Client: The target is an anti-sigma regulatory factor (a Ser/Thr protein kinase) from Roseovarius, possibly just one domain of it.
Target sequence: MRQDGAPLVPRQRPRAVTPETAAQRLSLSTPASDLAVRDVLARIRSWLHASALTDEDRGTVEIVLAEALNNIVEHAYPADAPGEIRLDLALDQARLVCVLSDHGTALPGLRPPDGTLPAHDVARDALPEGGFGWFLIRDLADRIDYRRAAGWNHLSLELRHSRL
Starting binder sequence: HKEEMHEKLWDLIDRFKEVQKIKNPEEKKEEAKEVLKDLREYRKEFGEYFSDRVKRVADYLERKLEEIINS

Structure prediction before any mutation:
Amino acid sequence: MRQDGAPLVPRQRPRAVTPETAAQRLSLSTPASDLAVRDVLARIRSWLHASALTDEDRGTVEIVLAEALNNIVEHAYPADAPGEIRLDLALDQARLVCVLSDHGTALPGLRPPDGTLPAHDVARDALPEGGFGWFLIRDLADRIDYRRAAGWNHLSLELRHSRL
Amino acid sequence: HKEEMHEKLWDLIDRFKEVQKIKNPEEKKEEAKEVLKDLREYRKEFGEYFSDRVKRVADYLERKLEEIINS
């Protein structure tokens, strides 16, 4: 008699975008500076315009990636010694998957901020705008994963198409 | 100015998140109208001082609240 001892760990993992799914891809590396991020965002905008995404979906992707890149610039490296940001974008018919990697400081608690009012022990005159960026990322992205491995931060964002 | 502007925006964000949890459609729309009213007063009071990020959040909240009201 066979027992169906189904494991407690779910096997439903993110549907990876692969070359067999006709993915449109962009991979690049850039310094973590305001000027370099501006240039990368222009490159991303052009890449999105080559896609079949609607104007609305392109706008959503631009917001999410701008906030995510700016958060890395603001957090990961000293201002006078910016390090690398690696960006991997993969778009298919169902979703966009974005992976942003940096070799900088780990996120506090090894998790993305929850995008809420800072705790009361934060100085009132120092309420950071980075929390507003995380609110936007969390409300717009369908999936967020963060991983720290071998000294690298990996932020994975999934955005589903709003239409077929 | 800046401290108050940020505190009020966080309050509006928190209220927006609570509206999204409402199950009753009529109650949800009614609460969304209240938040939208206060967001518009917020924009009137602080709009000249918005950073780009604050403006993006305010614009996003307004769009989402209008979608709820018109659903």
Every structure and every binding outcome we discuss is computed; none has been measured.

I'm deciding whether to order the E3Y variant. In the starting design, our first incumbent, binder Glu3 sits on the first helix and packs against the target's Asp125. Does the mutation bind better or worse?

Consultant: Better; binding is predicted to improve, so E3Y becomes the incumbent. Tyr3 packs on the target's Arg124 and Asp125 and hydrogen-bonds to Arg124. Elsewhere, binder Arg63 gains a salt bridge with target Glu56. Taking a negative charge away from Asp125 probably helps.

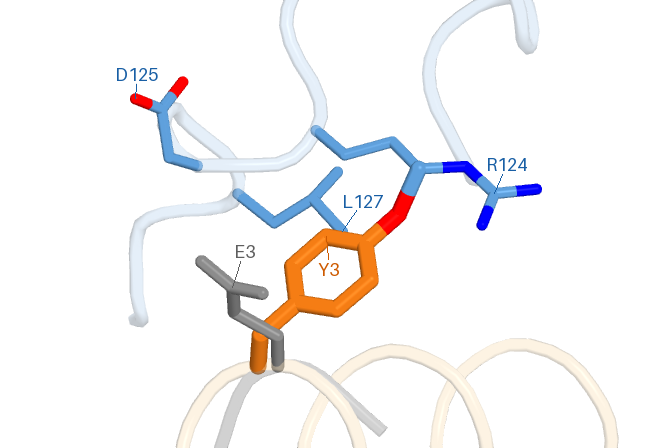
Close-up of E3Y, with the old side chain in gray, the new one in orange, and target residues Arg124, Asp125 and Leu127 in blue. Throughout, dashed lines are the polar contacts of just the one model drawn; only those that persist from model to model count as bonds in the text.

Client: I'm tempted to drop V57A from the panel. Binder Val57, on the third helix, packs on the target's Phe132, Phe135 and Leu136. Would dropping it mean missing a better binder?

Consultant: No, drop it; predicted binding declines, and E3Y stays the incumbent. Ala57 only grazes Phe132 and Leu136. Binder Arg53 also loses its packing on Phe132 and Gly133, though it gains a hydrogen bond to the backbone of target Glu67, and Arg63 loses its salt bridge. The smaller side chain probably leaves the nonpolar surface less well covered.

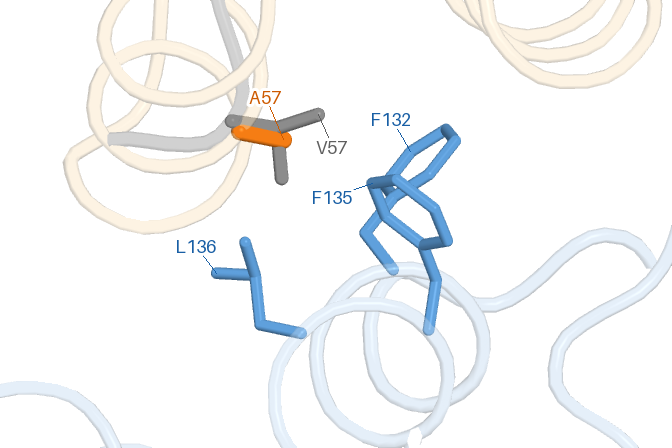
Close-up of V57A beside target residues Phe132, Phe135 and Leu136.

Client: Evaluate Y3H/W10Y/Y60N against the incumbent. Tyr3 touches the target's Arg124 and Asp125. Trp10, also on the first helix, covers Gly115, Thr116, Leu117, Gly131 and Phe132. Tyr60, on the third, packs on Phe135, Leu136, Asp139 and Leu140 and hydrogen-bonds to Asp139.

Consultant: It probably underperforms the incumbent by a wide margin, so nothing changes. The model can't place this variant reliably on the target, so there are no new contacts to interpret. Two large aromatic side chains are cut back or lost at once, which may matter, but the three mutations can't be separated.

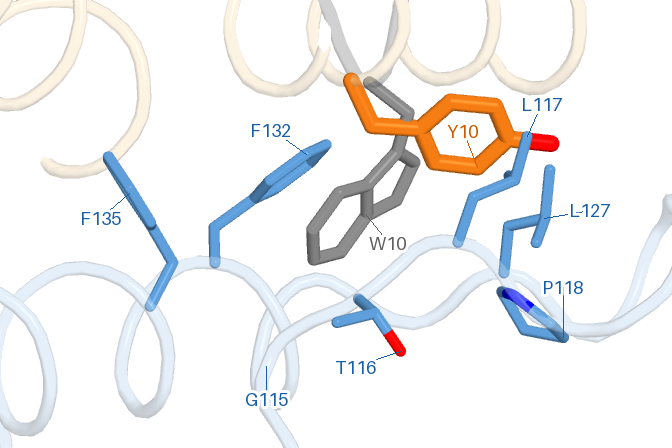
Close-up of W10Y, the variant laid onto the earlier design's pose, with target residues Gly115, Thr116, Leu117, Pro118, Leu127, Phe132 and Phe135.

Client: I'm deciding whether to order L9Y. Binder Leu9, on the first helix, packs on the target's Phe132. Better or worse than the incumbent?

Consultant: Worse; predicted binding drops sharply, and the incumbent holds. The model finds no dependable placement for the variant. As this is a single mutation, the loss belongs to it. Tyrosine is bulkier than leucine and carries a polar hydroxyl, and one or both probably suit this spot poorly.

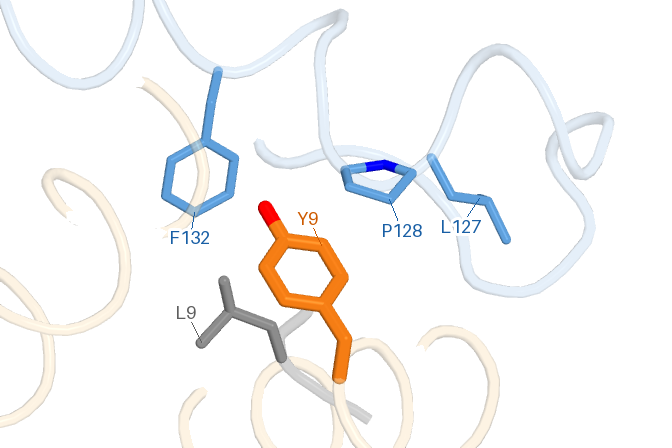
Close-up of L9Y near target residues Leu127, Pro128 and Phe132.

Client: I'm tempted to drop L9V/D11H/E67L. Leu9 rests on the target's Phe132, Asp11 has no steady contact with the target, and binder Glu67, on the third helix, sits near the like-charged target Glu56. Would I miss a better binder?

Consultant: No, drop it; predicted binding declines, and the incumbent stays. Val9 still packs on Phe132, His11 still touches nothing steadily, and Leu67 makes only marginal contact with Glu56. Binder His6 even gains packing on Pro128, and Trp10 on Phe135. The contacts don't explain the loss, and no single mutation can be blamed.

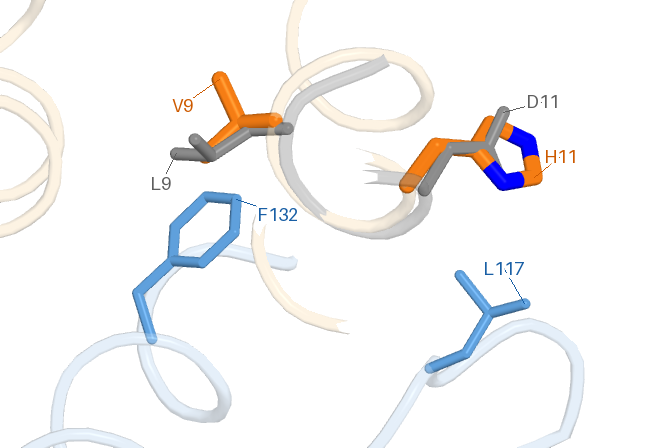
Close-up of L9V and D11H with target residues Leu117 and Phe132.

Client: Evaluate L61V against the incumbent. Binder Leu61, on the third helix, packs on the target's Phe135.

Consultant: It probably matches the incumbent, which we keep. Val61 still packs on Phe135. Trp10 gains contact with Phe135, while Arg63 loses its salt bridge with target Glu56. One nonpolar side chain replaces another, so a tie is unsurprising.

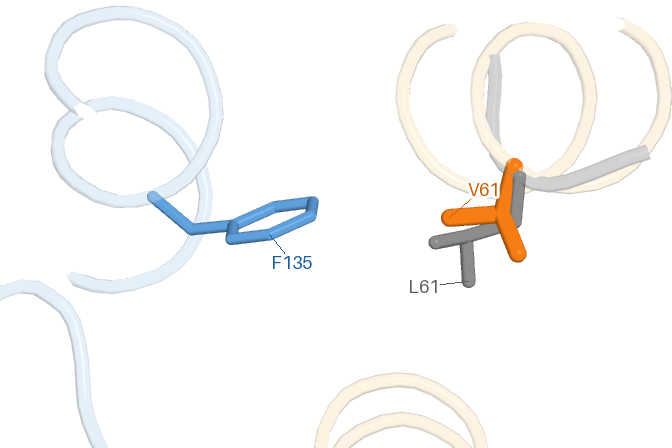
Close-up of L61V against target residue Phe135.

Client: I'm deciding whether to order H6W. Binder His6, on the first helix, hydrogen-bonds to the backbone of the target's Leu127 and to Glu129, and packs on Glu129 and Phe132. Better or worse?

Consultant: Worse; predicted binding drops by a large amount, and the incumbent remains. The modelled complex no longer has a trustworthy arrangement. Tryptophan is much larger than histidine, and the likeliest problem is that the site has no room for it.

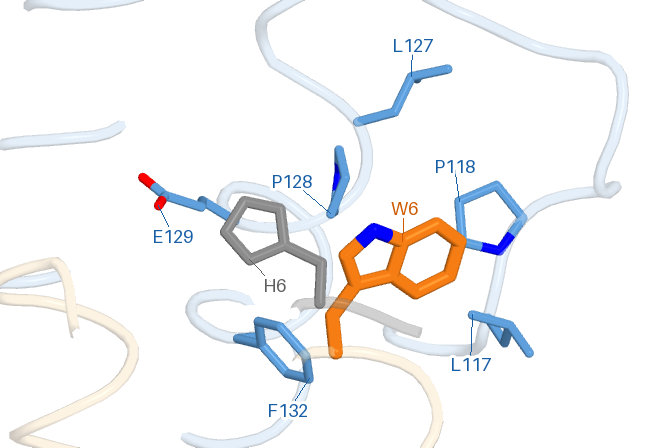
Close-up of H6W among target residues Leu117, Pro118, Leu127, Pro128, Glu129 and Phe132.

Client: I'm tempted to drop L9Y/F16H/S51D. Leu9 packs on the target's Phe132, Phe16 on the same helix packs on Phe135, and Ser51, in a loop, hydrogen-bonds to Glu129. Would that cost us a better binder?

Consultant: No, drop it; predicted binding falls far below the incumbent, which is unchanged. Again the model offers no reliable placement. L9Y alone already gives a large predicted loss, so it could account for this one. What F16H and S51D contribute stays unknown.

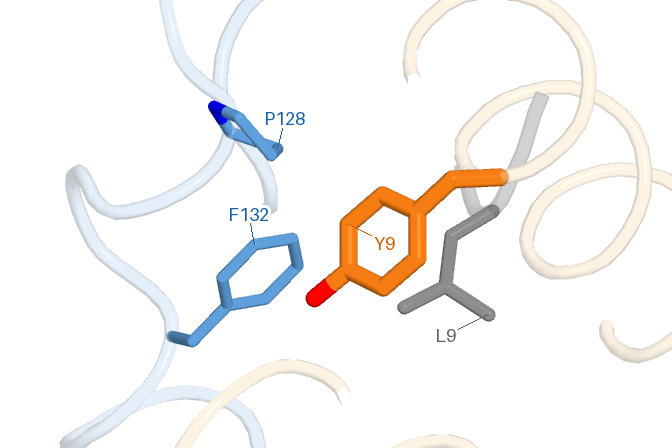
Close-up of L9Y near target residues Pro128 and Phe132.

Client: Evaluate D14N/F16Y/Y60H against the incumbent. Asp14, on the first helix, has no steady contact with the target. Phe16 packs on the target's Phe135. Tyr60 packs on Phe135, Leu136, Asp139 and Leu140, with a hydrogen bond to Asp139.

Consultant: It probably outperforms the incumbent, so all three mutations carry forward. Asn14 still touches nothing steadily. Tyr16 keeps Phe135 and adds packing and a hydrogen bond to Asp139. His60 retains every contact Tyr60 had. Tyr16's extra contacts are the visible gain, but with three mutations together, none can claim the credit.

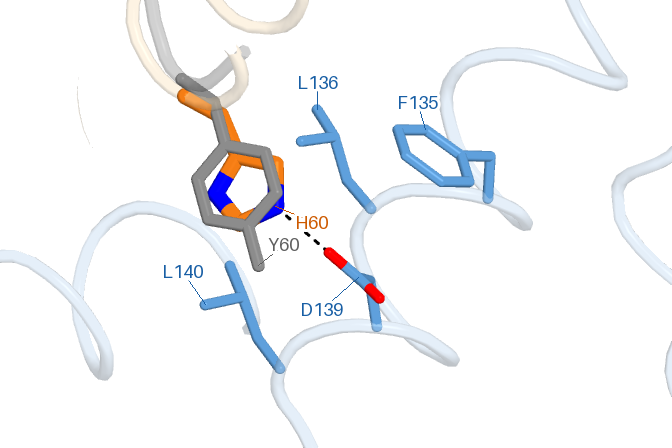
Close-up of Y60H with target residues Phe135, Leu136, Asp139 and Leu140.

Client: I'm deciding whether to order R53T on top of that. Binder Arg53, at the third helix, forms salt bridges with the target's Glu67 and Glu74, hydrogen-bonds to Asn71, and packs on Glu129, Phe132 and Gly133. Better or worse?

Consultant: Better; binding is predicted to improve, and R53T joins the incumbent. Thr53 hydrogen-bonds to target Glu67 and packs on Glu67 and Phe132. Tyr3 now also reaches Ala126 and Glu7 packs on Leu127, while His6 loses its hydrogen bond to Glu129. The contacts don't readily explain a gain that comes with the loss of two salt bridges.

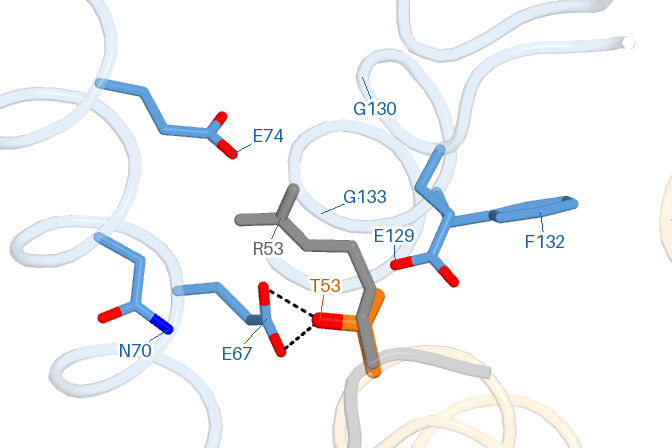
Close-up of R53T with target residues Glu67, Asn70, Glu74, Glu129, Gly130, Phe132 and Gly133.

Client: I'm tempted to drop H60D. Binder His60 packs on the target's Phe135, Leu136, Asp139 and Leu140 and hydrogen-bonds to Asp139. Would I miss a better binder?

Consultant: No, drop it; predicted binding declines severely, and the incumbent stands. The model loses any clear view of how this variant docks. Aspartate would bring a negative charge close to the target's own Asp139, and repulsion between them is the probable reason.

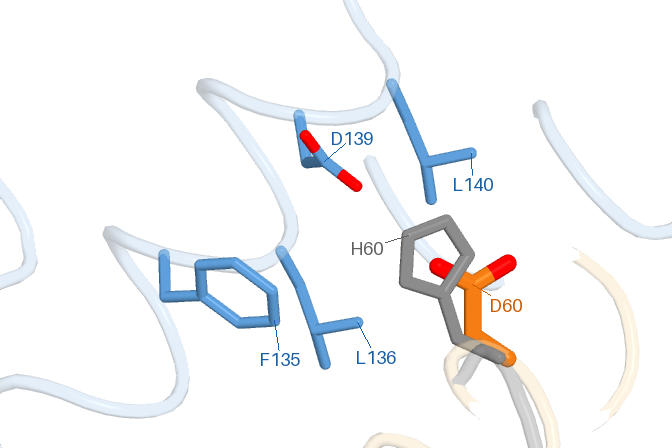
Close-up of H60D, the variant laid onto the earlier design's pose, with target residues Phe135, Leu136, Asp139 and Leu140.

Client: Evaluate V57A again, now in the new incumbent. Val57 still packs on the target's Phe132, Phe135 and Leu136.

Consultant: This time it probably matches the incumbent, which we keep. Ala57 packs only on Leu136, and Tyr3 and Glu7 lose their contacts with Ala126 and Leu127. The same truncation is predicted to cost binding in the earlier design, and the contacts don't show why it is tolerated here.

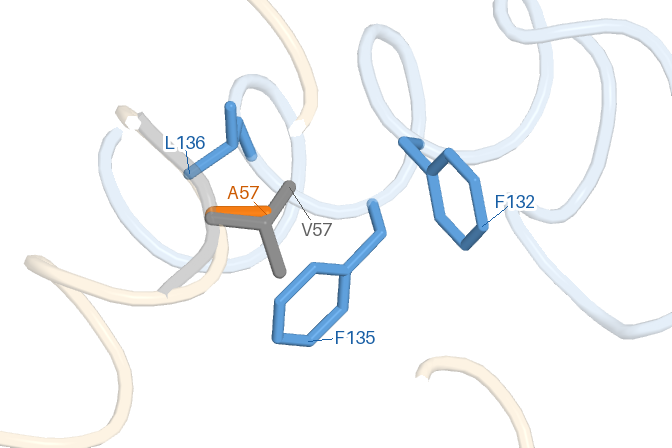
Close-up of V57A in the later design, with target residues Phe132, Phe135 and Leu136.

Client: I'm deciding whether to order V54I. Binder Val54, on the third helix, packs on the target's Phe132. Better or worse?

Consultant: Neither; it's predicted to bind about the same, so the incumbent stays. Ile54 packs on Glu129 as well as Phe132, and Lys2 gains contact with Leu127. Against that, Tyr3 loses Ala126, Glu7 loses Leu127, and His6 loses its hydrogen bond to Leu127's backbone. The gains and losses may roughly cancel.

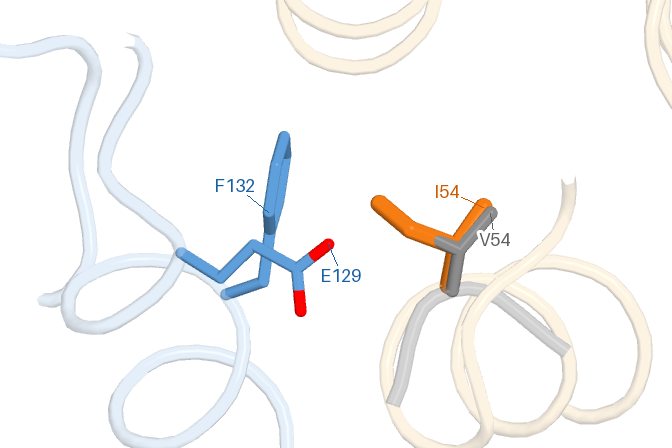
Close-up of V54I with target residues Glu129 and Phe132.

Client: I'm tempted to drop W10Y/V57I/E67K. Trp10 covers the target's Gly115, Thr116, Leu117, Pro118, Gly131 and Phe132. Val57 packs on Phe132, Phe135 and Leu136, and binder Glu67 sits near target Glu56. Would dropping it be a mistake?

Consultant: No, drop it; predicted binding declines, and the incumbent holds. Tyr10 reaches only Leu117, Leu127 and Phe132. Ile57 keeps all of Val57's contacts, and Lys67 makes none that last. Tyr3 loses Ala126 and Leu127, and His6 its hydrogen bond to Leu127's backbone. The smaller ring at position 10 is a plausible cause, though not an isolated one.

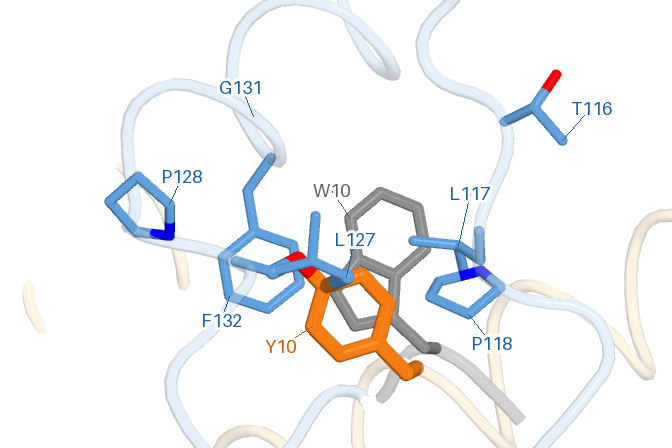
Close-up of W10Y with target residues Thr116, Leu117, Pro118, Leu127, Pro128, Gly131 and Phe132.

Client: Evaluate R63A against the incumbent. Binder Arg63, on the third helix, has only slight contact with the target's Glu56 and Leu140.

Consultant: It probably matches the incumbent, which is retained. Ala63 has no steady contact with the target, and Glu7 loses Leu127. Arg63 was contributing little contact to begin with, which fits a tie.

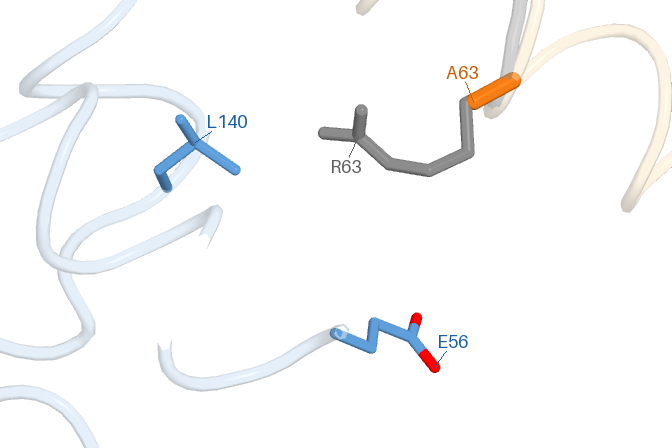
Close-up of R63A near target residues Glu56 and Leu140.

Client: I'm deciding whether to order H6Q. His6 now hydrogen-bonds to the backbone of the target's Leu127 and packs on Leu127, Glu129 and Phe132. Better or worse?

Consultant: Neither; predicted binding is about the same, and the incumbent stays. Gln6 packs only on Phe132, Tyr3 loses Ala126, and Val57 loses Phe132. Evidently the model doesn't depend on His6's hydrogen bond. Glutamine is also far less bulky than the tryptophan that fails here.

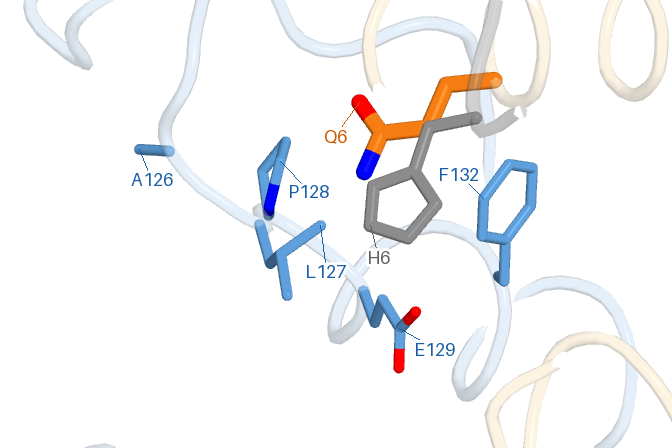
Close-up of H6Q with target residues Ala126, Leu127, Pro128, Glu129 and Phe132.

Client: I'm tempted to drop Y3E, which restores the original residue. Tyr3 now packs on the target's Ala126 and Leu127. Would I miss a better binder?

Consultant: No; it's predicted to bind about the same, so the incumbent is unchanged. Glu3 packs on Arg124 and Asp125. His6 regains its hydrogen bond to Glu129 but loses its contacts with Leu127, as does Glu7. Attraction to Arg124 may offset repulsion from Asp125. Tyrosine's earlier advantage doesn't carry over to this design.

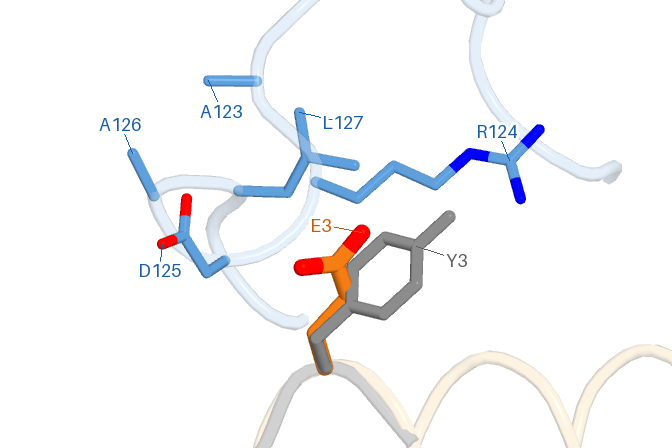
Close-up of Y3E with target residues Ala123, Arg124, Asp125, Ala126 and Leu127.

Client: Evaluate Y16F against the incumbent. Tyr16 packs on the target's Phe135 and Asp139 and hydrogen-bonds to Asp139.

Consultant: It probably matches the incumbent, which we keep. Phe16 packs on Phe135 alone, while His6 gains a hydrogen bond to Glu129. The aromatic ring appears to matter more than the hydroxyl, so the bond to Asp139 looks dispensable here.

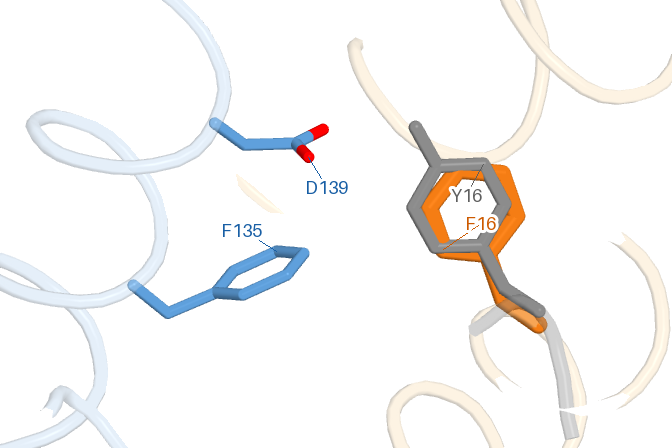
Close-up of Y16F with target residues Phe135 and Asp139.

Client: I'm deciding whether to order Y3I/I13R/R56Y. Tyr3 packs on the target's Ala126 and Leu127. Ile13, on the first helix, packs on Phe132 and Phe135. Arg56, on the third, packs on Ile63 and forms a salt bridge with target Glu67. Better or worse?

Consultant: Worse; predicted binding drops drastically, and the incumbent remains. The model can't position the variant with any assurance. I13R would set a charge against two phenylalanines, a likely problem, but the three mutations aren't separated.

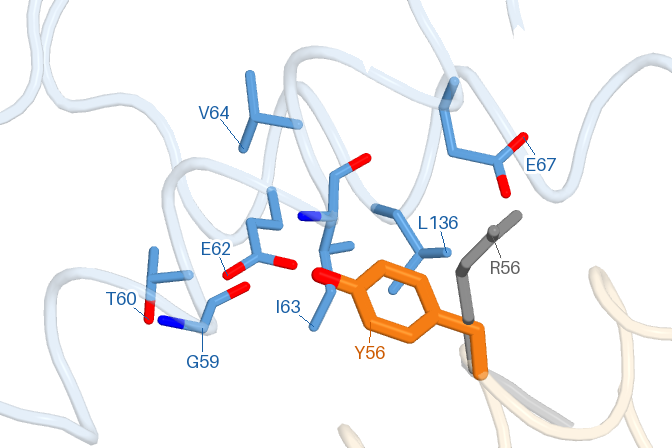
Close-up of R56Y, the variant laid onto the earlier design's pose, with target residues Gly59, Thr60, Glu62, Ile63, Val64, Glu67 and Leu136.

Client: So which design finishes on top?

Consultant: The one carrying E3Y/D14N/F16Y/R53T/Y60H, predicted to bind far better than the starting design.
Final binder sequence: HKYEMHEKLWDLINRYKEVQKIKNPEEKKEEAKEVLKDLREYRKEFGEYFSDTVKRVADHLERKLEEIINS

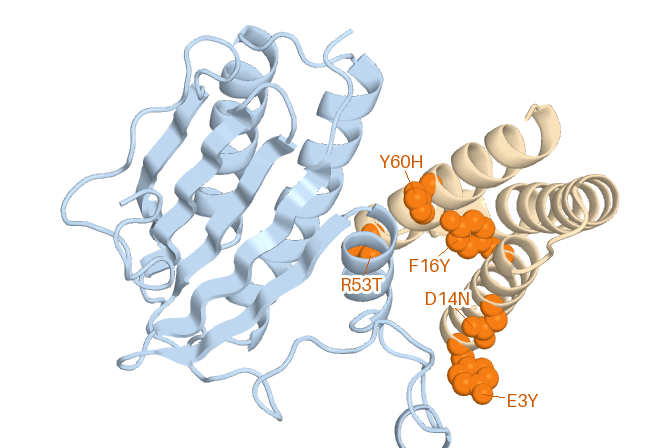
The whole final complex, with the target in pale blue, the binder in pale orange, and the side chains that differ from the start as orange spheres.

Client: What does this target want from a binder?

Consultant: The predictions favor two helices laid along a nonpolar strip formed by the target's Phe132, Phe135 and Leu136.

On the first helix, position 9 favors leucine; tyrosine fails badly even alone. Position 6 accepts histidine or glutamine, but not bulky tryptophan. Position 10 seems to want tryptophan's broad surface, though tyrosine was only tried alongside other mutations. Position 16 takes tyrosine or phenylalanine. Ile13 faces the phenylalanines, and arginine there appears only in a failed combination.

On the third helix, positions 54 and 61 need modest nonpolar side chains, and valine works at both. Position 57 is also nonpolar, but alanine is costly in one design and tolerated in another. Position 60 suits tyrosine or histidine beside Asp139. Threonine beats arginine at 53, for reasons the contacts leave open. Arg56 pairs with target Glu67, but its value is untested in isolation.

The edges are more forgiving: position 3 helps as tyrosine at first, then ties with glutamate, and Arg63 is replaceable.

Above all, the predictions favor avoiding extra bulk at positions 6 and 9, and a negative charge at position 60.